# Antibody recognition of an acidic loop and a basic helix on a HIT domain protein

Asp96 is the most distinctive residue of this site. It sits in a target loop with Glu97, Gly98 and Asp99, giving an acidic edge, while Arg125 and Lys129 make a nearby helix basic. Between them lies a more neutral surface that includes Gln69, Val70, Thr71 and Ser72. The target is a HIT domain-containing protein from Granulosicoccus, a member of a family named for its histidine triad motif.

Target sequence: MSIHPRILADTLEVCTTTSAHIRLMNDSRWPWLILLPVQDGIEELHDLTHQQRDGFMADVNQVSRVVQQVTSCKSVNVAMLGNVVAQLHCHVVARDEGDPNWPAPVWGFGSSVAYGAKPAETLMRAVIKSFR

The binder is an antibody Fv. The prefixes H: and L: mark its heavy and light chains, each numbered sequentially from its first residue; residues without a prefix belong to the target.

Starting design: VH: QVQLQQSDAELVKPGASVKISCKASGYKHDIRSIHWAKQKPEQGLEWIGYIIPDIGETKYNEKFKGKATLTADKSSSTAYMQLNSLTSEDSAVYFCKRRRSKHWGQGTTLTVSS VL: DIQMTQSPASLSVSVGETVTITCRASENKFTWRAWYQQKQGKSPQLLVYAIDNLADGVPSRFSGSGSGTQYSLKINSLQSEDFGSYYCQHLNFFVLTFGGGTRLEIK

This is the structural model for those sequences.
């Protein structure tokens, strides 16, 4: 299995590009995506080759752009945090004044609120369309 | 100087369709989302939906699914709203706007048969 | 879906009076709250954004406040140019909702 079980448990599938698996965090408090490199065994950003890293970061950039287009948020936060899940994964989170915990980071705040029967379909479709 | 310029007022027969335009100018970046709202005389504003012109993705208020179709032409920075199967209930002023911006179009008055 | 209740629907007042218009959201999930003024035949104009910030050029007799699911627009010492319609606006990351509006008429 190429994706860590904790990530599979905490996220919903969006798409896979040539460079990345793209998933939606199952937490409706913020529009929150993660990207994982498609290559096995990647734990740190420097484990990717130059070509692999360029492709991966281009996908991160595209997701960041689309997230802001959909939400018109004030800021997009991009971070890689490996302390709990070692498999490299990049967070892309829409942030805006008045969202939960603004202006502090989302990590470690409160408890997740799962999406209901209609997970952010517009956001997921927009991400998928941006890679066609 | 950001501006949203809408097409002129329309007078149409019941059952027809109409297409209202909203041209954006003065932006240095890609236009994010363009929202549309309806306002009947002496009534409040009602959100119709939005389009992301760059990728063509739309979201609609459920009340307007099937009534409104949102499209865009990225090269001309113009968003469009088509209204189908018109009835007197569709007579209203229609606005385009940016999501959180003070930039509203001037409004387009639609009159469906008197 | 977030439901918005704006009150009162209409208000007839004299110049010099103080008025308060209120909006209540059914949920506390939002990124942005705003108030608009609309004169007859014109597009809405932004008055207050992010609960209590006045837009540029808005007179200081206007103020916004709120917490939780409720927020308000206050107009101190009403002027004749203040008549018209007022709308609250609520946003989450995906959906934009307007209140039903308040018609402010000069008595």
């Amino acid at each position: 299995m190429s994706i860590h079980p904790r990530i599979l448990a905490d996220t919903l599938e969006v798409c896979t590009t040539t460079s990345a698996h793209i998933r939606l965090m199952n937490d409706s408090r913020w529009p929150w995506l993660i990207l994982l490199p498609v290559q096995d065994g990647i734990e740190e950003l420097h484990d990717l080759t130059h070509q692999q890293r360029d492709g991966f970061m281009a996908d991160v950039n595209q997701v960041s752009r689309v997230v802001q287009q959909v939400t018109s948020c004030k800021s997009v936060n991009v971070a890689m945090l490996g302390n709990v899940v070692a498999q490299l994964h990049c967070h892309v989170v829409a942030r805006d004044e008045g969202d939960p915990n603004w202006p502090a980071p989302v990590w470690g705040f409160g408890s997740s609120v799962a999406y209901g029967a209609k997970p952010a379909e517009t956001l997921m479709r927009a991400v998928i369309k941006s890679f066609r | 100087q950001v501006q949203l310029q809408q097409s002129d007022a329309e007078l149409v027969k019941p059952g027809a369709s109409v297409k209202i335009s909203c041209k954006a100018s003065g932006y240095k970046h890609d236009i994010r989302s363009i929202h549309w709202a309806k306002q009947k005389p002496e009534q409040g504003l009602e959100w119709i939906g939005y389009i992301i012109p760059d990728i063509g993705e739309t979201k609609y208020n459920e009340k307007f699914k099937g009534k409104a179709t949102l499209t865009a032409d990225k090269s001309s920075s113009t968003a469009y709203m088509q209204l189908n199967s018109l009835t007197s209930e569709d007579s209203a002023v229609y606005f385009c706007k940016r999501r959180r911006s003070k930039h509203w179009g001037q409004g387009t008055t639609l009159t469906v048969s008197s | 879906d977030i439901q918005m209740t704006q009150s009162p629907a209409s208000l007839s007042v004299s110049v010099g009076e103080t008025v308060t218009i209120t909006c209540r959201a059914s949920e506390n999930k939002f990124t942005w709250r705003a108030w608009y003024q609309q004169k007859q035949g014109k597009s809405p104009q932004l008055l207050v954004y992010a609960i209590d910030n006045l837009a540029d050029g808005v007179p200081s007799r206007f103020s916004g406040s709120g917490s939780g699911t409720q927020y308000s627009l206050k107009i101190n010492s009403l002027q004749s140019e203040d008549f018209g319609s007022y709308y609250c606006q609520h946003l989450n990351f995906f959906v934009l909702t307007f209140g039903g509006g308040t018609r402010l008429e000069i008595k």

Every structure and every effect on binding described here is computed by a structure prediction model, not measured.

In the starting design, H:Arg99 and H:Arg100 in CDR-H3 both form salt bridges with Asp96. H:Glu57 in CDR-H2 pairs with Arg125 and Lys129. L:Phe93 and L:Phe94 in CDR-L3 cover a patch around Pro31, and H:Ile52 lies against Gln69 and Val70. Each mutant below is compared with the running best, which at first is this design.

## H:S33F, H:Y50V and H:D54H

This mutant combines three swaps. H:Ser33 in CDR-H1 hydrogen-bonds to Ser72. In CDR-H2, H:Tyr50 only grazes Val70 and Thr122, and H:Asp54 hydrogen-bonds to Gln69. The mutant falls far behind in the prediction, and the running best stands. None of the new side chains is placed with confidence. Phenylalanine cannot replace serine's hydrogen bond, which may contribute, but the three effects are not separated.

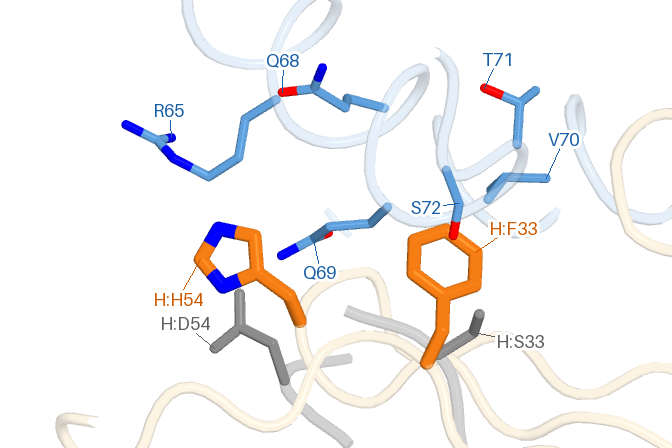
H:S33F and H:D54H laid onto the earlier design's pose, with old side chains gray, new ones orange and target residues, including Gln69 and Ser72, blue. These views use one predicted model apiece and draw its polar contacts as dashes; the description keeps to bonds found in a majority of the models.

## H:I52E

H:Ile52, in CDR-H2, packs against Gln69 and Val70. With glutamate here, predicted binding is reduced, and the isoleucine stays. The model gives the new side chain no reliable position. A likely reason is that a charged group is a poor replacement for an aliphatic one beside Val70.

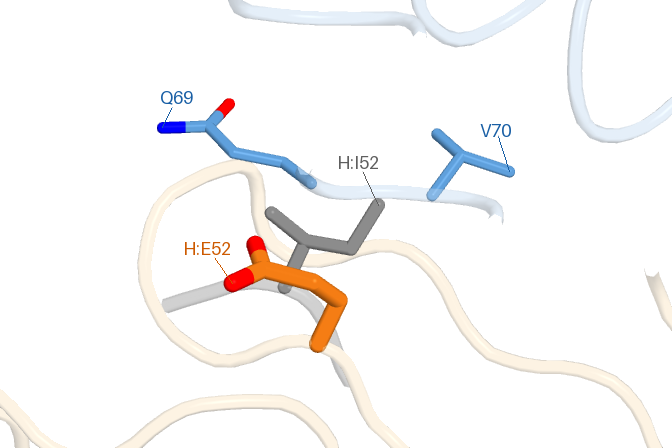
H:I52E beside Gln69 and Val70.

## H:K59T

H:Lys59, towards the end of CDR-H2, rests on Thr122. The swap to threonine leaves predicted binding essentially unchanged, so lysine is kept. H:Thr59 makes only slight contact with Thr122, while H:Arg100 gains a salt bridge with Glu97. The lysine's contact probably contributes little, though the new salt bridge could be masking a small loss.

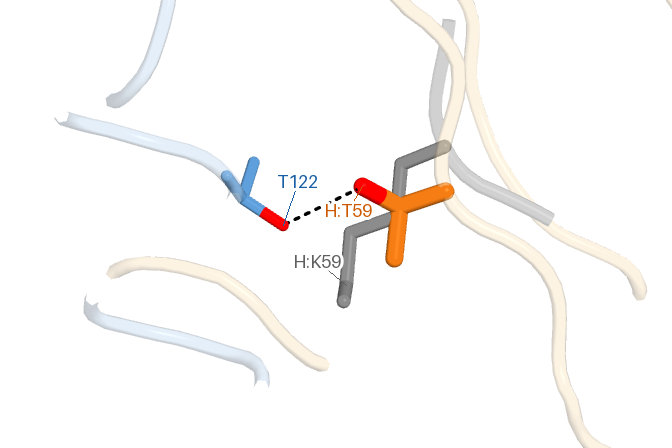
H:K59T beside Thr122.

## H:S33N, H:K59H and L:F94V

Three swaps come together. H:Ser33 hydrogen-bonds to Ser72, H:Lys59 touches Thr122, and L:Phe94 packs against Pro31, Val70 and Leu123. The model rates this mutant far less likely to bind, and the running best is retained. All three new side chains lack a dependable pose. Valine offers less surface than phenylalanine to the nonpolar patch, a possible factor, but the set cannot show which swap is responsible.

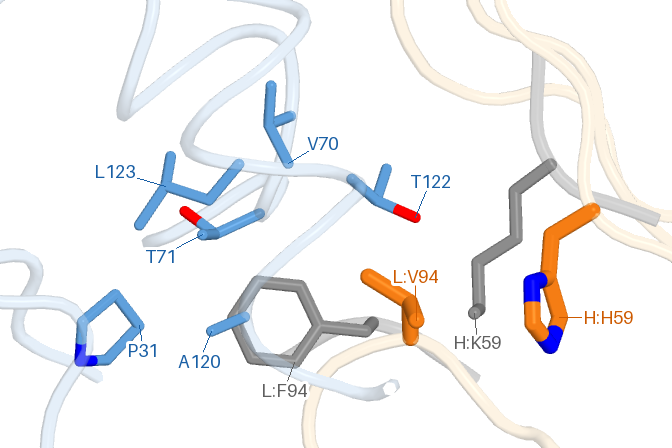
L:F94V and H:K59H, with target residues including Pro31, Val70, Thr122 and Leu123.

## H:I55N and L:K29R

H:Ile55, in CDR-H2, packs against Ala126 and Ser130 on the target helix. L:Lys29, in CDR-L1, just reaches Ser28. Together the swaps are predicted to impair binding severely, and neither is adopted. Both replacements are placed without confidence. Asparagine's polar amide probably suits the surface of Ala126 less well than isoleucine does, but no single-swap mutant confirms this.

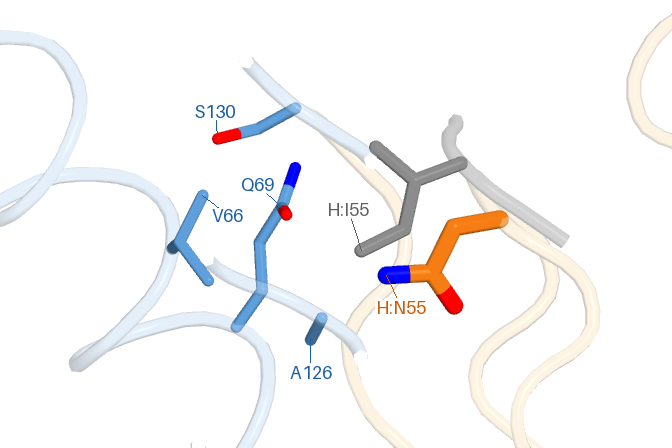
H:I55N near Gln69, Ala126 and Ser130.

## H:I52Q

H:Ile52 returns as the site of change, its side chain still against Gln69 and Val70. Glutamine here comes out far behind in the prediction, leaving the running best in place. Its pose is unreliable. Because glutamine is uncharged, charge alone cannot account for the losses at this position; polarity beside Val70 is the simpler inference.

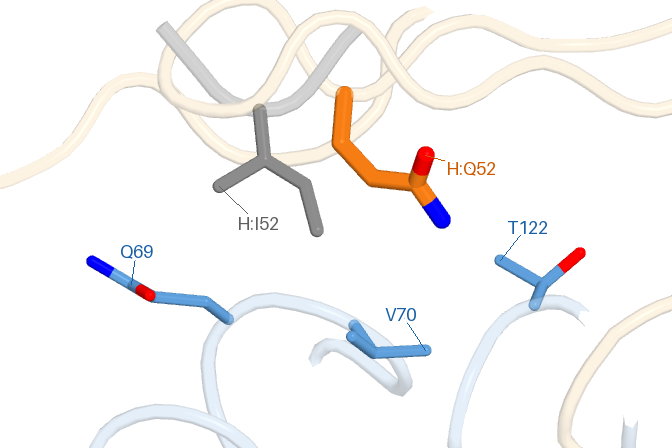
H:I52Q near Gln69, Val70 and Thr122.

## H:I52N

Asparagine, a shorter amide, now replaces the same H:Ile52 and its packing on Gln69 and Val70. By the model, this mutant is much less likely to bind, so isoleucine remains. Again the new side chain has no trustworthy placement. The result fits the idea that this spot favors an aliphatic group over a polar one.

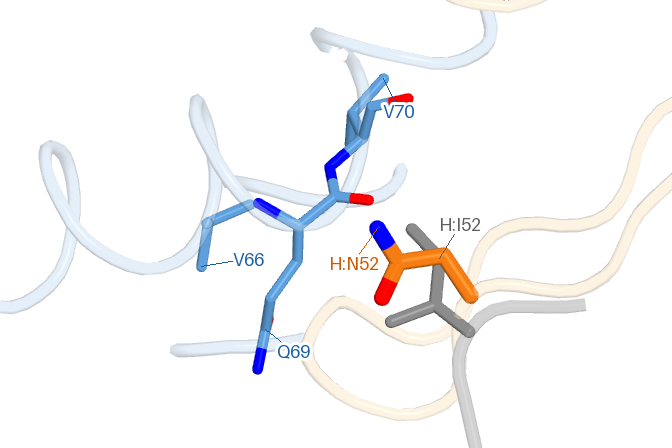
H:I52N laid onto the earlier design's pose, near Gln69 and Val70.

## H:S33N

Here asparagine replaces H:Ser33 alone. The serine's one listed contact is its hydrogen bond to Ser72. Predicted binding is greatly improved, and H:Asn33 is carried forward in the new running best. Its side chain keeps the bond to Ser72 and adds one to the backbone of Gln69. The longer, polar amide plausibly serves both partners. The earlier failure of the set containing this swap therefore probably lies with its companions or their combination.

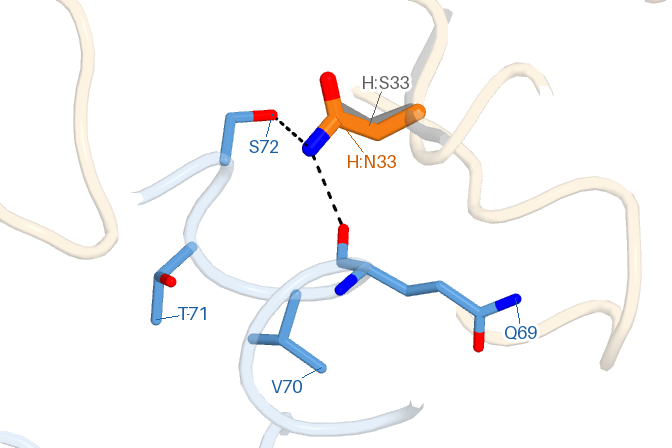
H:S33N near Gln69, Val70, Thr71 and Ser72.

## H:D54T and H:R100M

In the running best, H:Asp54 hydrogen-bonds to Gln69, while H:Arg100 packs on Lys74 and forms a salt bridge with Asp96. Swapping both is predicted to impair binding by a large margin, and both original residues stay. Neither new side chain is confidently placed. Methionine has no charge with which to pair with Asp96, a likely part of the loss, although the contribution of H:D54T is not isolated.

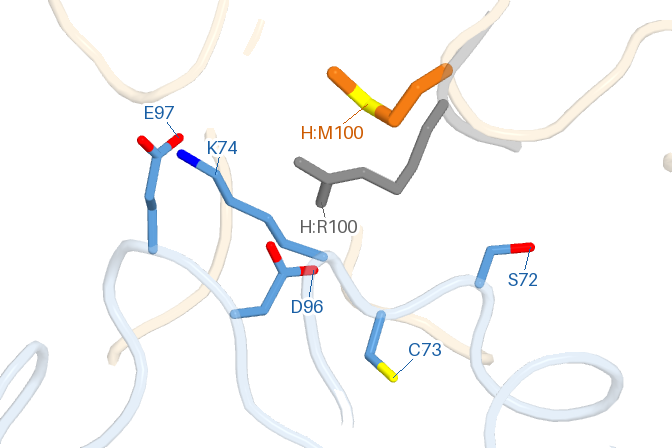
H:R100M laid onto the earlier design's pose, near Ser72, Lys74, Asp96 and Glu97.

## H:G56D

H:Gly56, in CDR-H2, makes only marginal contact with Lys129. With aspartate in its place, the mutant lands far behind the running best in the prediction, and glycine is retained. The acid has no reliable pose. Opposite charge near Lys129 might have been expected to help, and the contacts do not explain why it does not.

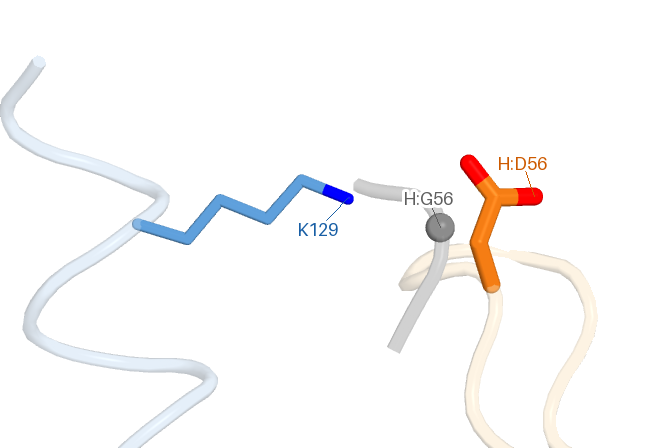
H:G56D near Lys129.

## H:E57Y, L:F30N and L:W32K

H:Glu57 packs on Arg125, Ala126 and Lys129 and forms a salt bridge with Arg125. In CDR-L1, L:Phe30 barely meets Gly98, and L:Trp32 skims Asp96 and Glu97. This triple mutant is predicted to bind far less well, so none of its swaps is kept.

H:Tyr57 retains the helix packing and adds Thr122, but the salt bridge disappears. L:Asn30 hydrogen-bonds to the backbone of Arg29 and packs on Pro100; L:Lys32 packs on Asp96 and Glu97 and pairs with Asp96. Elsewhere, H:Ile55 gains Ser130, while the backbone of H:Thr58 loses its hydrogen bond to Arg125. Losing the acid beside two basic residues may outweigh these gains, but the swaps are not separated.

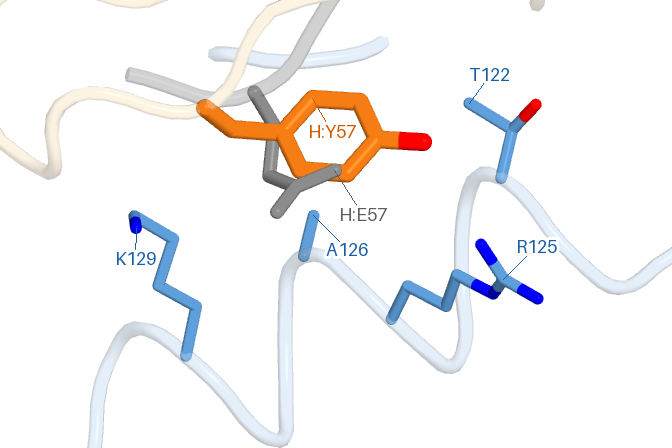
H:E57Y near Thr122, Arg125, Ala126 and Lys129.

## H:I55V and H:R99G

H:Ile55 packs on Ala126, and its backbone hydrogen-bonds to Lys129. H:Arg99 packs on Ser72 and hydrogen-bonds to the backbone of Thr71. The double mutant comes out ahead in the prediction, and both swaps join the running best. H:Val55 packs on Ala126 and Ser130, H:Gly99 only brushes Ser72, and H:Asp54 gains packing on Gln69. Valine preserves a nonpolar contact with the helix, while the arginine appears dispensable in this pairing; their separate effects remain unknown.

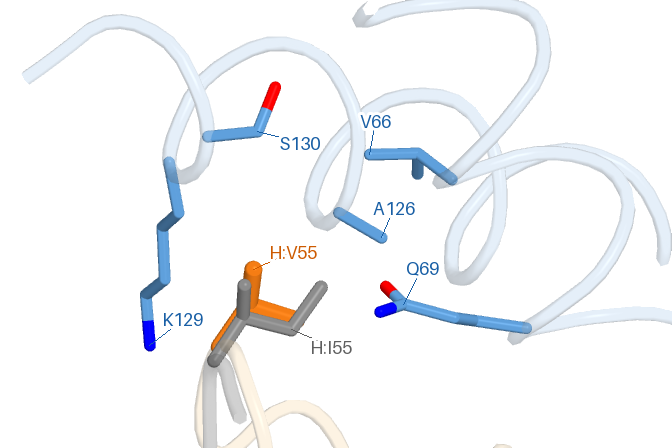
H:I55V near Gln69, Ala126, Lys129 and Ser130.

## L:T31S

L:Thr31, in CDR-L1, packs on Asp96 and Asp99. Serine in its place brings no clear change in predicted binding, and threonine remains. The smaller side chain holds no steady target contact, and the backbone of H:Thr58 loses a hydrogen bond to Thr122. The threonine's contact probably matters little on its own.

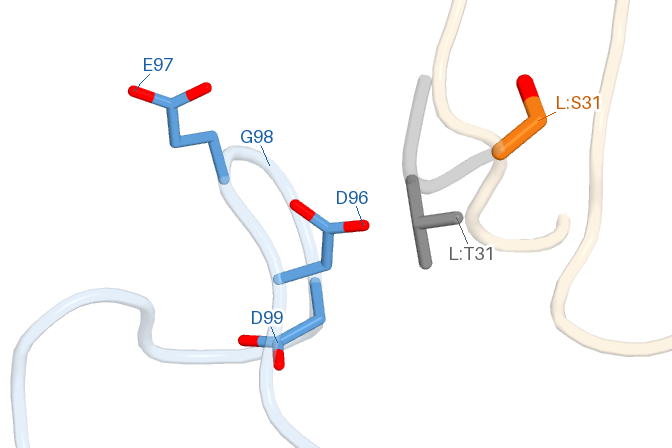
L:T31S near Asp96, Glu97, Gly98 and Asp99.

## H:I31D, H:I52V and L:W32F

H:Ile31, in CDR-H1, has no steady target contact. H:Ile52 packs on Gln69 and Val70, and L:Trp32 lightly touches Glu97. With all three swaps, binding is predicted to improve, and the trio enters the running best.

H:Asp31 now packs on Gln69, H:Val52 keeps both contacts of its predecessor, and L:Phe32 grazes Asp96 and Glu97. H:Asp54 gains a salt bridge with Arg65, H:Asn33 a backbone-to-backbone hydrogen bond with Gln69, and L:Phe94 contact with Thr71. H:Asp30 loses its hydrogen bond and packing on Gln69, and H:Arg32 its packing there. Valine's aliphatic character suits Val70, but no one swap can claim the gain.

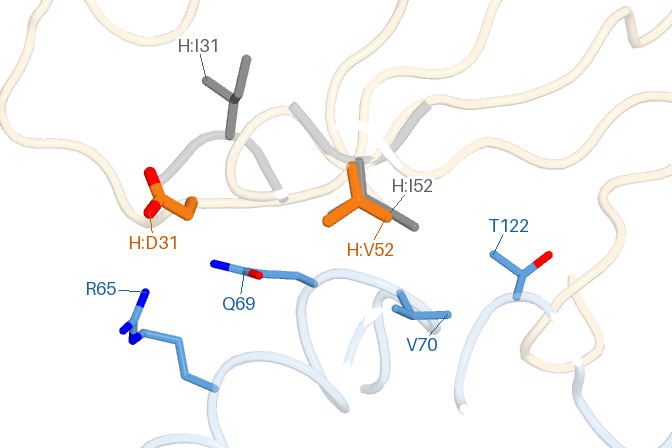
H:I52V and H:I31D near Arg65, Gln69, Val70 and Thr122.

## H:K28S, H:D30L and H:E57V

H:Lys28 and H:Asp30 have no steady target contacts in the running best. H:Glu57 packs on Arg125, Ala126 and Lys129 and pairs with both basic residues. This mutant is less likely to bind, by the model, and its swaps are set aside.

H:Ser28 and H:Leu30 remain without steady contact. H:Val57 keeps Arg125 and Ala126 but loses Lys129 and both salt bridges. The backbone of H:Thr58 also loses its hydrogen bond to Thr122, and L:Thr31 its packing on Asp99, which L:Phe30 gains. The missing negative charge at position 57 is a plausible cause, not an isolated one.

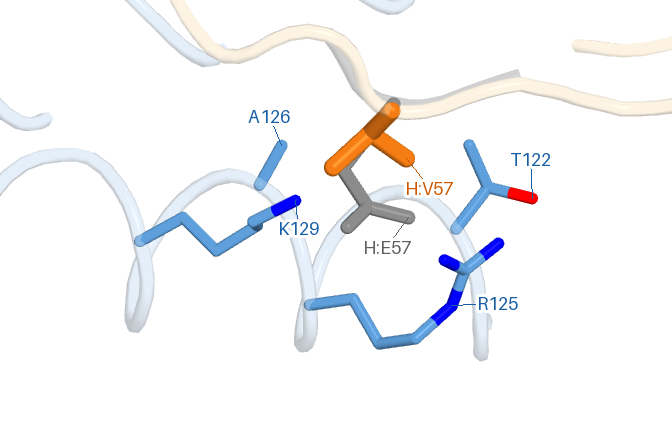
H:E57V near Thr122, Arg125, Ala126 and Lys129.

## H:D30L and L:T31K

H:Asp30 again starts without a steady contact, while L:Thr31 packs on Asp99. Predicted binding is reduced by this pair, and the running best does not change. The backbone of H:Leu30 gains a hydrogen bond to Gln69, but L:Lys31 merely skims Glu97 and Gly98. H:Arg32 gains a hydrogen bond to the backbone of Cys73, and L:Phe30 packs on Asp99. Against this, H:Glu57 loses packing on Lys129, H:Thr58 its backbone hydrogen bond to Thr122, and L:Phe94 its contact with Thr71. Lysine's charge evidently does not secure a salt bridge here; the pair leaves the cause open.

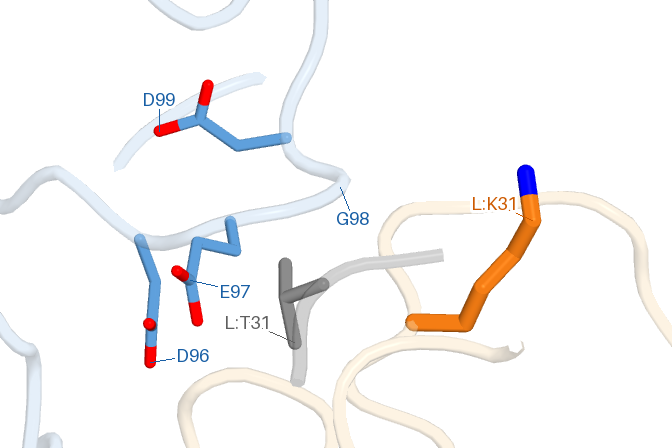
L:T31K near Asp96, Glu97, Gly98 and Asp99.

## H:R32Y, H:Y50W and L:F93K

H:Arg32 hydrogen-bonds to and packs on Gln68, and H:Tyr50 packs on Thr122. L:Phe93 covers Pro31, Thr71, Cys73, Ala94, Arg95, Asp96 and Asp99. The triple mutant is far behind the running best in predicted binding, and none of its swaps is retained. All three replacements lack a confident pose. Lysine cannot supply phenylalanine's aromatic surface, a probable contributor, though the other two swaps may also matter.

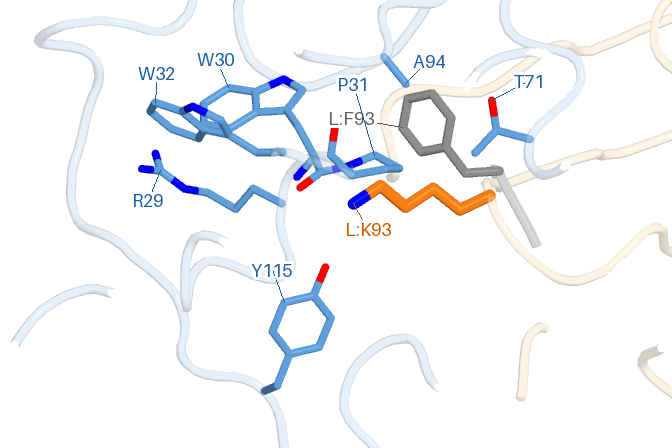
L:F93K laid onto the earlier design's pose, near Pro31, Thr71, Ala94 and other target residues.

## The overall best design

The overall best is the mutant that introduced H:I31D, H:I52V and L:W32F, on top of H:S33N, H:I55V and H:R99G. It is predicted to bind far better than the starting design.

Final design: VH: QVQLQQSDAELVKPGASVKISCKASGYKHDDRNIHWAKQKPEQGLEWIGYIVPDVGETKYNEKFKGKATLTADKSSSTAYMQLNSLTSEDSAVYFCKRGRSKHWGQGTTLTVSS VL: DIQMTQSPASLSVSVGETVTITCRASENKFTFRAWYQQKQGKSPQLLVYAIDNLADGVPSRFSGSGSGTQYSLKINSLQSEDFGSYYCQHLNFFVLTFGGGTRLEIK

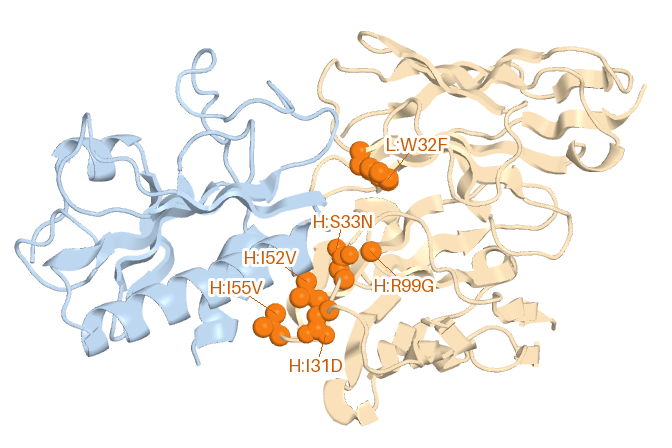
The whole final complex, with the target pale blue, the binder pale orange and side chains that differ from the start shown as orange spheres.

## What this target wants from a binder

The predictions favor asparagine at H:33, where its polar side chain reaches Ser72 and the neighboring backbone. At H:52 they favor an aliphatic residue against Gln69 and Val70: three polar replacements fail individually, while valine is accepted within a successful set. A small aliphatic residue also suits H:55 beside Ala126, though both swaps there came with others.

Charge matters at the edges. The predictions support keeping acids at H:57, facing Arg125 and Lys129, and at H:54, near Gln69 and Arg65, and keeping basic H:Arg100 for Asp96 and Glu97. The evidence for all three comes from combined swaps. H:Arg99 appears dispensable alongside H:I55V, and an added acid at H:56 is best avoided.

On the light chain, aromatic residues at L:93 and L:94 cover the surface around Pro31 and are best kept, again with the caution due to grouped swaps. L:Thr31 tolerates serine, and H:Lys59 tolerates threonine, so neither contact seems critical. Overall, the predictions favor nonpolar side chains over the neutral center, opposite charges at the acidic and basic edges, and restraint in adding charge where no stable pairing forms.